# Design review of an antibody Fv against a Thermoplasmata GRAM domain-containing protein

The binder covered a mixed surface on its target, a GRAM domain-containing protein from Thermoplasmata: the N-terminal loop and strand, a largely nonpolar helix face near the C-terminus, and neighbouring polar and charged patches. The structures and binding effects described here, however plausible, were computed and never measured.

Target sequence: MIELEKGERVMLEKSANLRGAHRKVPGTLTITNRKLHFIPFLSHRSVTVCMEDIAGVEFVNGLIKKMKVTTEDREYVFSIREAAHVVSLVKALIGSPQDL

Starting design: VH: QVQLVQSGAEVKKPGASVKVSCKASGYTRTLAIISWVRQAPGQGIEWMGWILTGTIYANYAQKVQGRVTMTTDRSTSTAYMDLRSLRSDDTAVYYCAREPVPTARRRLDYEYELVWGQGTTVTVSS VL: DVVMTQSPLSLPVTLGQPASISCRSSQSLTYSEDNTFLNWFQQRPGQSPRRLIYKASNRDSGVPDRFSGSGSGTDFTLKISRVEAEDVGFYYCMQDYNAPHTFGGGTKVEIK

Co-folded model of the target and the binder:
Amino acid sequence: MIELEKGERVMLEKSANLRGAHRKVPGTLTITNRKLHFIPFLSHRSVTVCMEDIAGVEFVNGLIKKMKVTTEDREYVFSIREAAHVVSLVKALIGSPQDL
Amino acid sequence: QVQLVQSGAEVKKPGASVKVSCKASGYTRTLAIISWVRQAPGQGIEWMGWILTGTIYANYAQKVQGRVTMTTDRSTSTAYMDLRSLRSDDTAVYYCAREPVPTARRRLDYEYELVWGQGTTVTVSS
Amino acid sequence: DVVMTQSPLSLPVTLGQPASISCRSSQSLTYSEDNTFLNWFQQRPGQSPRRLIYKASNRDSGVPDRFSGSGSGTDFTLKISRVEAEDVGFYYCMQDYNAPHTFGGGTKVEIK
């Protein structure tokens, strides 16, 4: 269950796998201009990462293409189709200090 | 305040390609969605896709998937829609539209307007 | 793909009288409370489309208050409280809930 603020817009909603401690967790990733929100298929425990809290986002090239999202406290690694495009989207939504 | 000016009319033969440009003027440094739609003579409006400016992130309608590429050029504030392998049923007026997208570092107090280009007529005939 | 069905296809109206256009989607466009991804567009003869309403009921900037939108879920209505001569043209609903974004077939508004 995702709540949207006024003016918040869904930019992408796709199936993805979030890296867990022992296995990948399949679910739905929703990206808005405010946050990343991941809902596992088999759980009601969602993960929300506010764009304001993201310190970095990287494309991880390899056999399985991934997006790594880094906050002050931890990393989130998503396996998702067209991961390079998703990384480009998230970088744009975070914005640049020079754009301010 | 933002205006969109599209490239001029094109007449093409089946199998050719067309590249329509959409130049933004005014205050254009803000992240935006550029959408492309088309309207065949006497028909309704058909969505072709959209691209987020300054990124490689684009979404295309399945009907044109594989034949269309949307790009932006930040230095010229211009968006492009390149449609290949033209068929007679690609004859239409093509429109671009721009809507700003607030970012985490640039929040806005009110919504931006959706602005349209004037349209580009593409005629595909043998 | 989400199918958008408009009615009527043609709407002859009398100046100064109200007009109403219906749109129905093949699936719910309501994502969450206050977030229904349904838009209304006007296209005057020979002109580019113009957005009138976004998120089902919000007027876009510069749109006269005689235009109003309502509805949620799958059923939506555009109303013109008092039709003016400049309102002649085509009206389209459009969903931006899912790609591909899809339009209704249009409603032609013309003066009797």

Numbering runs sequentially along each chain, with no antibody scheme, and binder residues are marked heavy or light. In the starting model, CDR-H2 lay across target Met11, Leu12 and the helix around His85. CDR-H3 reached target Asn33, Arg34, Glu52 and the C-terminal tail, while CDR-L1 covered the loop around target Leu4. Heavy Glu99 and light Asp96 formed salt bridges with target Arg9.

Trial 1. Once heavy Thr55Ser was introduced, the Fv became a tighter binder in the prediction, and this became the running best. In CDR-H2, threonine had only grazed target Ser88 and Ala92, whereas serine settled against Ser88. Heavy Ile56 and Tyr57 gained backbone hydrogen bonds to the helix and heavy Leu52 reached target Leu93, although CDR-H3 lost some packing. Removing a methyl group probably let the loop sit closer.

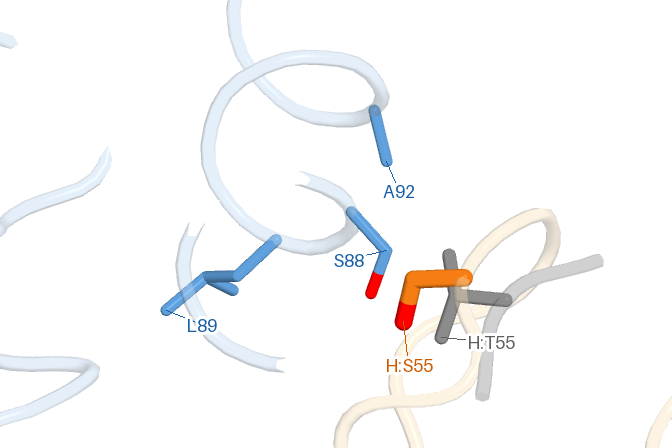
Heavy Thr55Ser, with the old side chain gray, the new one orange, and target Ser88, Leu89 and Ala92 blue. The close-ups each come from a single predicted structure, whose polar contacts are dashed; the text goes by what most predictions agree on, which may be fewer bonds.

Trial 2. Carrying heavy Ser55Arg and Tyr57Ala, the modelled complex appeared far less stable than the running best. No reliable pose emerged. Alanine removed the ring that had rested on target Leu12, His85 and Leu89, and arginine put a long, charged chain where serine had fitted against target Ser88. Either could have unseated CDR-H2.

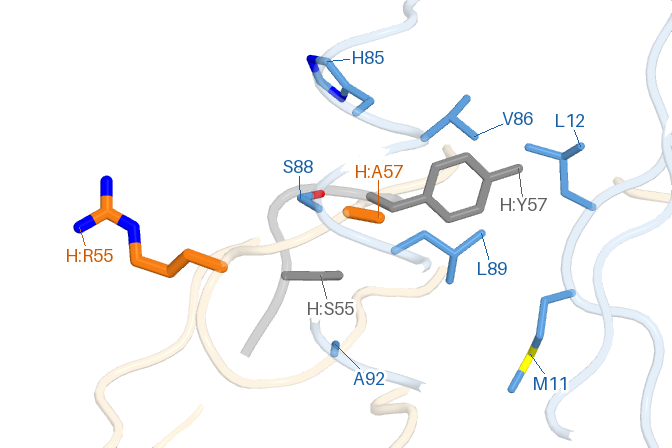
Heavy Ser55Arg and Tyr57Ala, laid onto the earlier pose, with target Leu12, His85, Ser88 and Leu89.

Trial 3. Binding computed for heavy Ile33Thr, Tyr57Asp and Leu108Pro was much weaker, and the binder could not be placed with confidence. Heavy Ile33 in CDR-H1 had contacted target Met11, and heavy Tyr57 had covered two target leucines, so polar replacements plausibly suited both sites poorly. Heavy Leu108 had no consistent contact, though proline might have distorted CDR-H3.

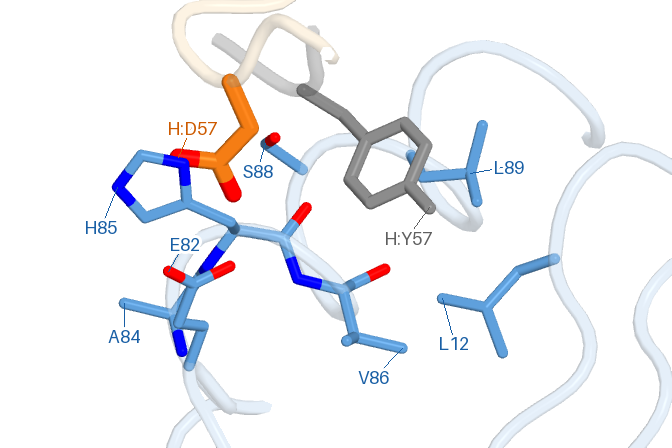
Heavy Tyr57Asp, laid onto the earlier pose, with target Leu12, His85 and Leu89.

Trial 4. With light Ser32Leu installed, the Fv was predicted to be an inferior binder. This CDR-L1 serine had skimmed target Ile2, Glu3 and Leu4, while leucine leaned on target Met1. A contact with a chain end, which is often mobile, may have offered too little to offset the added bulk.

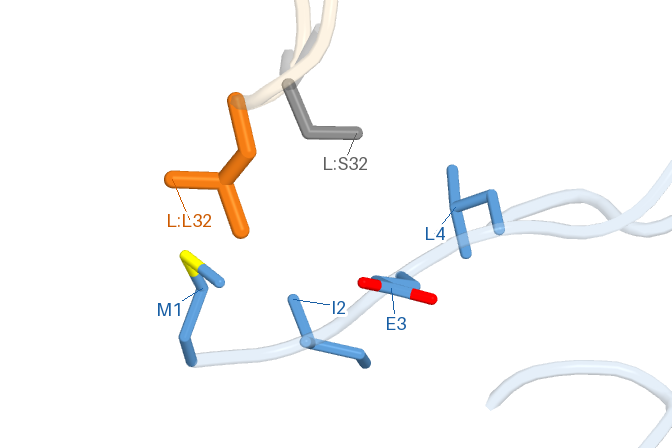
Light Ser32Leu beside target Met1, Ile2, Glu3 and Leu4.

Trial 5. When heavy Arg29Val and light Tyr31Met were introduced into the running best, predicted binding held about steady, and the pair was not kept. Heavy position 29 in CDR-H1 made no lasting contact in either form. Light Tyr31 had spanned target Ile2, Leu4 and Val10, and methionine retained only Leu4, suggesting that the ring's broader coverage was dispensable.

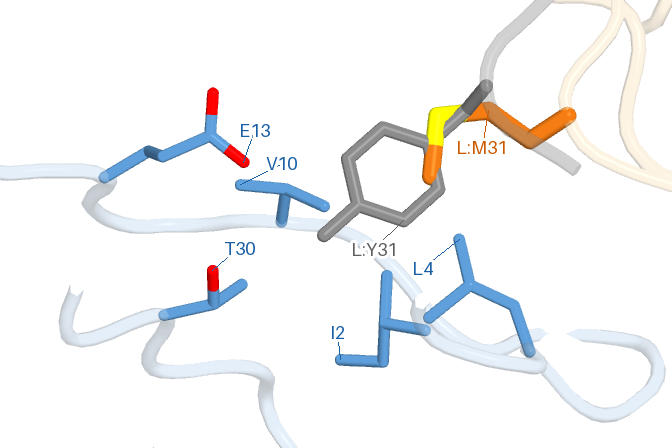
Light Tyr31Met with target Ile2, Leu4, Val10 and Glu13.

Trial 6. When the binder carried heavy Ile56Val and light Ser32Thr, its predicted affinity fell. Valine still touched target His85 and kept the backbone hydrogen bond to Ser88, but lost the one to His85. Heavy Tyr57 also lost its backbone bond to target Ser88. Light Thr32 brushed the same residues as serine. The visible losses lay in CDR-H2, though neither change was tested alone.

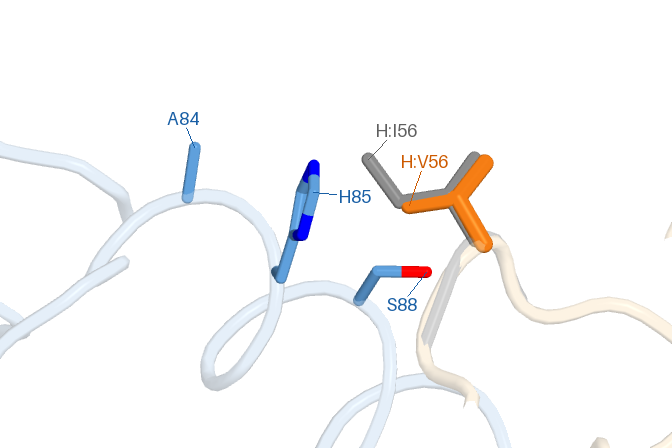
Heavy Ile56Val with target Ala84, His85 and Ser88.

Trial 7. Once heavy Ile33Pro, heavy Arg107Lys and light Phe37Asn were introduced, the modelled Fv became a weaker binder, and its pose moved. Proline only grazed target Met11, where isoleucine had packed, and asparagine gave up the phenylalanine's contact with target Leu4. Heavy Arg107 in CDR-H3 had lacked a steady partner, while lysine sat near the like charge of target Arg34. Both lost hydrophobic contact and repulsion may have contributed.

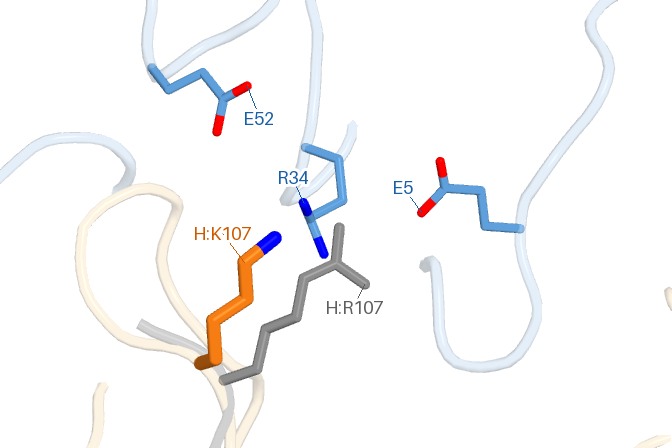
Heavy Arg107Lys with target Glu5, Arg34 and Glu52.

Trial 8. Carrying heavy Thr28Leu, Leu52Tyr and Val101Tyr, the computed complex appeared much less stable than the running best. Heavy position 28 stayed out of contact. Heavy position 52 traded target Ala92 and Leu93 for Met11 and Leu89, while heavy position 101 in CDR-H3 kept target Met11 but exchanged Asn33 for Arg9 and Leu93. CDR-H3 gained contacts elsewhere, yet CDR-H2 lost packing and backbone bonds along the helix. The larger rings may have wedged that loop away.

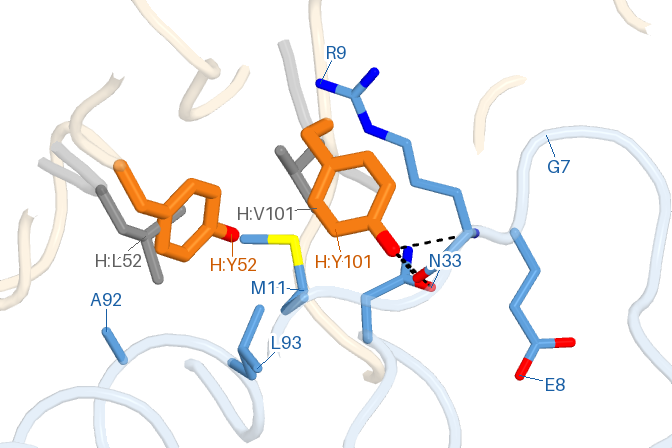
Heavy Leu52Tyr and Val101Tyr with target Arg9, Met11, Asn33, Ala92 and Leu93.

Trial 9. The computation for heavy Leu52Gly with light Asn35Glu gave far weaker binding and no trustworthy pose. Glycine removed the side chain that had covered target Ala92 and Leu93. Light Asn35 in CDR-L1 had touched target Leu4 and hydrogen-bonded to its backbone, and glutamate, which cannot donate such a bond, brought negative charge to an already acidic loop. Either change could have been responsible.

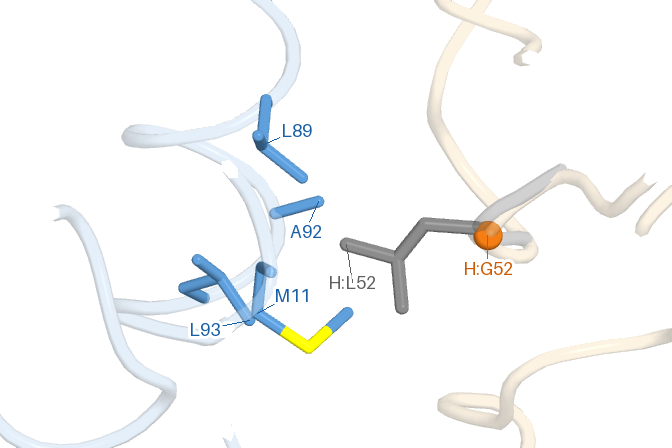
Heavy Leu52Gly with target Met11, Leu89, Ala92 and Leu93.

Trial 10. With heavy Ile56Asn, heavy Leu108Tyr and light His101Ile installed, the binder proved inferior in the prediction. Asparagine lost the isoleucine's hold on target His85 and scarcely reached Ser88, and its CDR-H2 neighbours also shed helix contacts. Neither of the other positions engaged the target before or after. This pointed toward heavy position 56, without excluding indirect effects from the others.

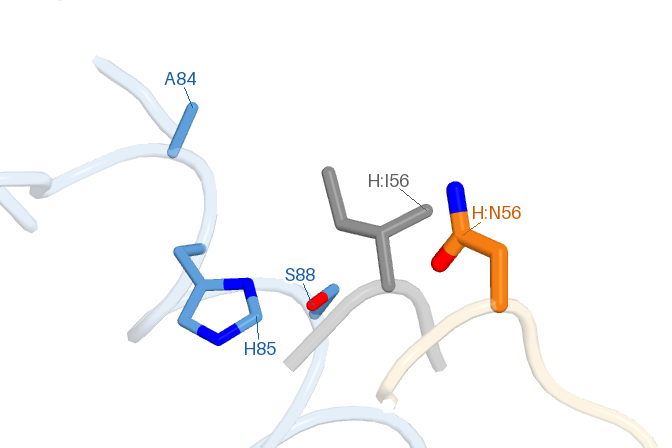
Heavy Ile56Asn beside target Ala84, His85 and Ser88.

Trial 11. When heavy Tyr57Val was introduced into the running best, predicted binding declined sharply, leaving no dependable pose. This single change isolated the importance of the position. Valine is hydrophobic but short and branched, and it probably could not bridge target Leu12 on the strand and His85 and Leu89 on the helix as the ring had.

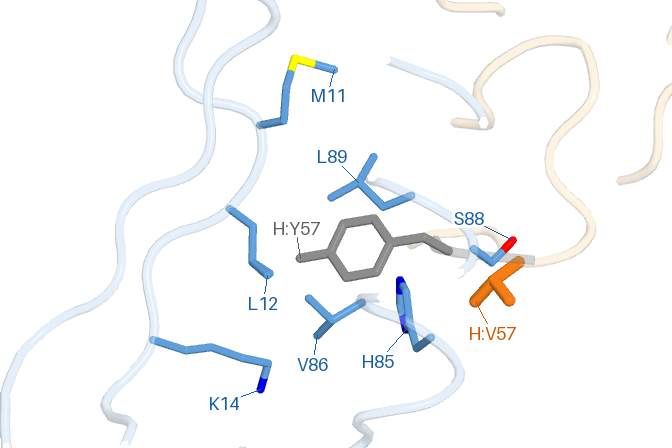
Heavy Tyr57Val with target Leu12, His85, Ser88 and Leu89.

Trial 12. For a binder carrying heavy Thr28Phe, affinity was expected to hold roughly steady, and the change was not carried forward. Neither side chain made sustained contact from this CDR-H1 site. Elsewhere, packing appeared at target Arg9 and Leu93, while heavy Tyr57 lost its backbone bond to target Ser88. A larger hydrophobic residue seemed to add little without a surface to meet.

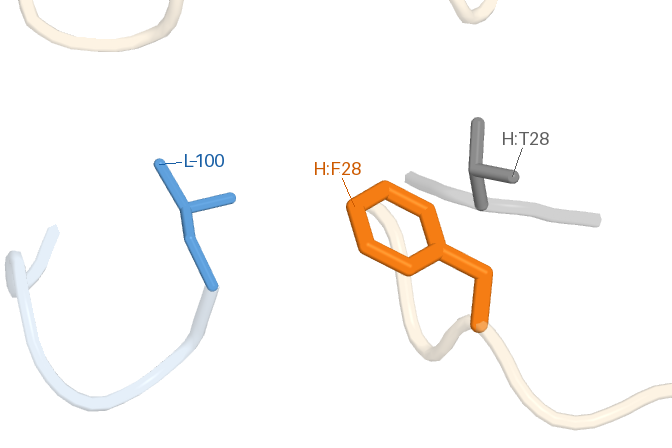
Heavy Thr28Phe shown with target Leu100.

Trial 13. Once heavy Tyr57Val and Asn59Leu were introduced, the Fv was predicted to become a weaker binder. Valine contacted target Ser88 and Leu89 but missed Leu12 and His85, and other CDR-H2 contacts fell away. Heavy Asn59 had brushed target Met11, whereas leucine found no steady partner. Losing the ring again looked costly, but the contacts did not explain why the decline was milder than with valine alone.

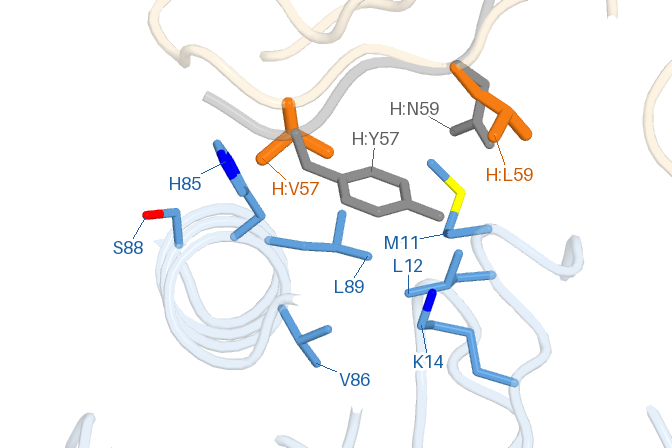
Heavy Tyr57Val and Asn59Leu with target Met11, Leu12, His85, Ser88 and Leu89.

Trial 14. Carrying heavy Val101Arg, the modelled complex appeared less stable than the running best. Valine had sat against target Met11 and Asn33. Arginine kept Asn33, left Met11 and hydrogen-bonded to the backbone of target Leu93. The binder shifted, gaining contacts around target Glu8, Arg9 and Arg34 but losing some at His85 and Ser88. Accommodating the long side chain apparently cost CDR-H2 its fit.

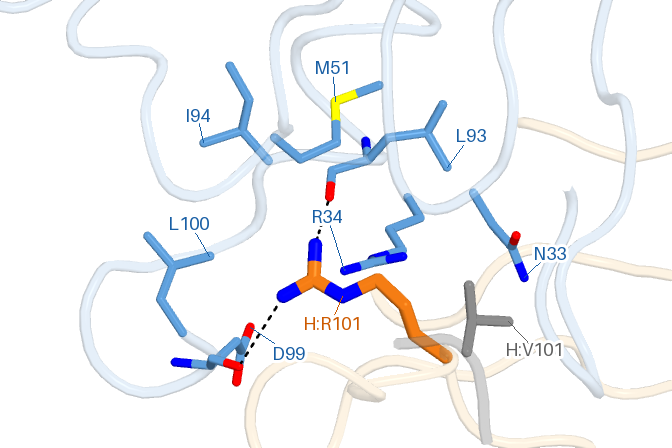
Heavy Val101Arg, with the old binder laid onto the new pose, near target Asn33, Arg34 and Leu93.

Trial 15. Binding computed for heavy Pro102Asp and light Tyr31Arg was tighter, and both entered the running best. In CDR-H3, aspartate kept the proline's backbone hydrogen bond to target Asn33, added another bond to that residue and formed a salt bridge with target Arg34. Light Arg31 gave up target Ile2, retained Leu4 and Val10, and paired with Glu13. Heavy Arg105 lost a bond to the backbone of target Ile94. Charge complementarity was a likely reason for the gain, but the two contributions were not separated.

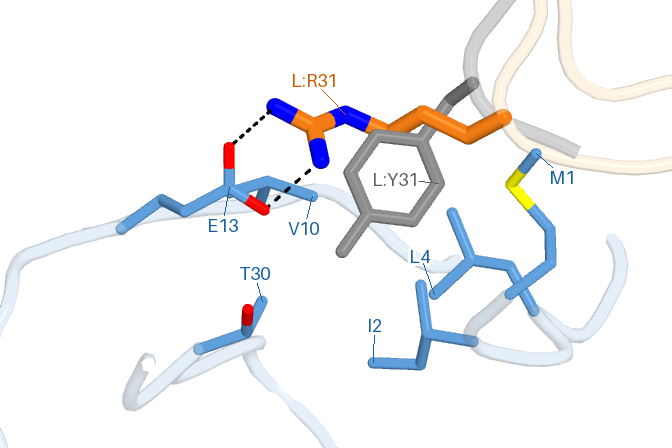
Light Tyr31Arg with target Ile2, Leu4, Val10 and Glu13.

Trial 16. With heavy Tyr57Phe, light Ser32Gly and light Pro100Phe installed, the binder was predicted to be superior and became the running best. Heavy Phe57 preserved the packing on target Leu12, His85 and Leu89 without the backbone bond to Ser88, suggesting that the ring mattered more than that bond or the hydroxyl. Light Gly32 merely skimmed target Glu3, and light position 100 in CDR-L3 remained out of contact. Heavy Asn59 gained a hydrogen bond to the backbone of target Met11, while CDR-L1 lost some packing. No single change could be credited.

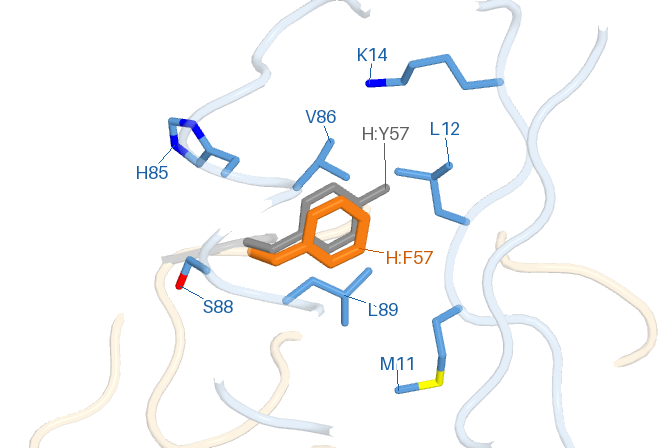
Heavy Tyr57Phe with target Met11, Leu12, His85 and Leu89.

Trial 17. When heavy Ile33Trp, heavy Ala104Tyr and light Asn35Leu were introduced into the running best, predicted binding stayed about level, and they were not kept. Tryptophan added target Asn33 to the existing Arg9 and Met11 contacts. Tyrosine retained target Glu52, reached Met51 and bonded to the backbone of Ile94. Leucine replaced a hydrogen bond to target Leu4 with packing. Heavy Val101 and Asp102 each lost an interaction with target Asn33, so gains and losses may have cancelled.

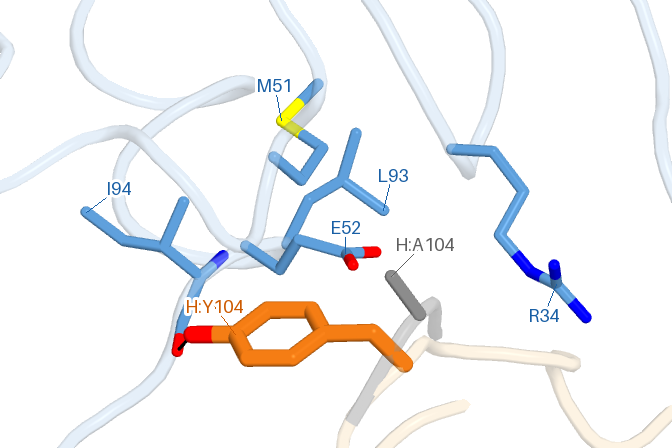
Heavy Ala104Tyr with target Met51, Glu52, Leu93 and Ile94.

The best design overall came from trial 16 and was predicted to bind far better than the start. It carried heavy Thr55Ser, Tyr57Phe and Pro102Asp together with light Tyr31Arg, Ser32Gly and Pro100Phe, and its interface was modelled with confidence.

Final design: VH: QVQLVQSGAEVKKPGASVKVSCKASGYTRTLAIISWVRQAPGQGIEWMGWILTGSIFANYAQKVQGRVTMTTDRSTSTAYMDLRSLRSDDTAVYYCAREPVDTARRRLDYEYELVWGQGTTVTVSS VL: DVVMTQSPLSLPVTLGQPASISCRSSQSLTRGEDNTFLNWFQQRPGQSPRRLIYKASNRDSGVPDRFSGSGSGTDFTLKISRVEAEDVGFYYCMQDYNAFHTFGGGTKVEIK

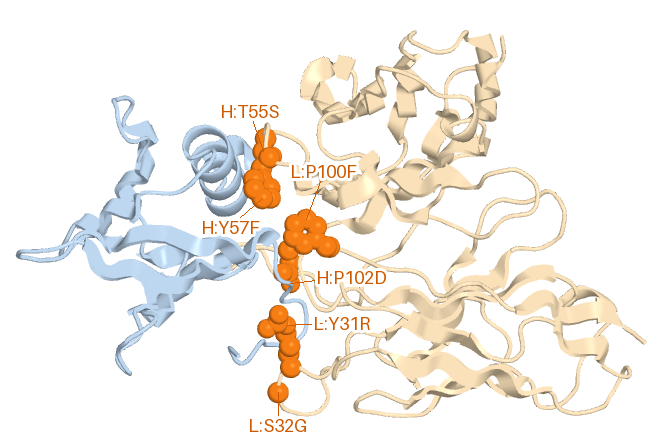
The whole final complex, with the target pale blue, the binder pale orange and the side chains that differ from the start as orange spheres.

Above all, the predictions favored CDR-H2 seated closely on the target's strand and helix. That meant an aromatic ring at heavy 57 across target Leu12, His85 and Leu89, and a small serine at heavy 55 against target Ser88. Isoleucine at heavy 56 and leucine at heavy 52 also appeared preferable, although that evidence came from combined changes. Nearby, compact valine was favored at heavy 101, and the best model retained heavy Ile33 and Trp50 on target Met11 and heavy Glu99 paired with target Arg9.

Around this core, the predictions favored a combination of aspartate at heavy 102, facing target Asn33 and Arg34, and arginine at light 31, although the latter's salt bridge was not seen in the final model. Light Arg31 and Phe37 covered target Leu4, light Asn35 bonded to its backbone, and light 32 fared best when small. The predictions argued against short or charged replacements for the heavy 57 ring, against bulk at heavy 52, heavy 101 or light 32, and against new contacts gained at the expense of CDR-H2's fit on the helix.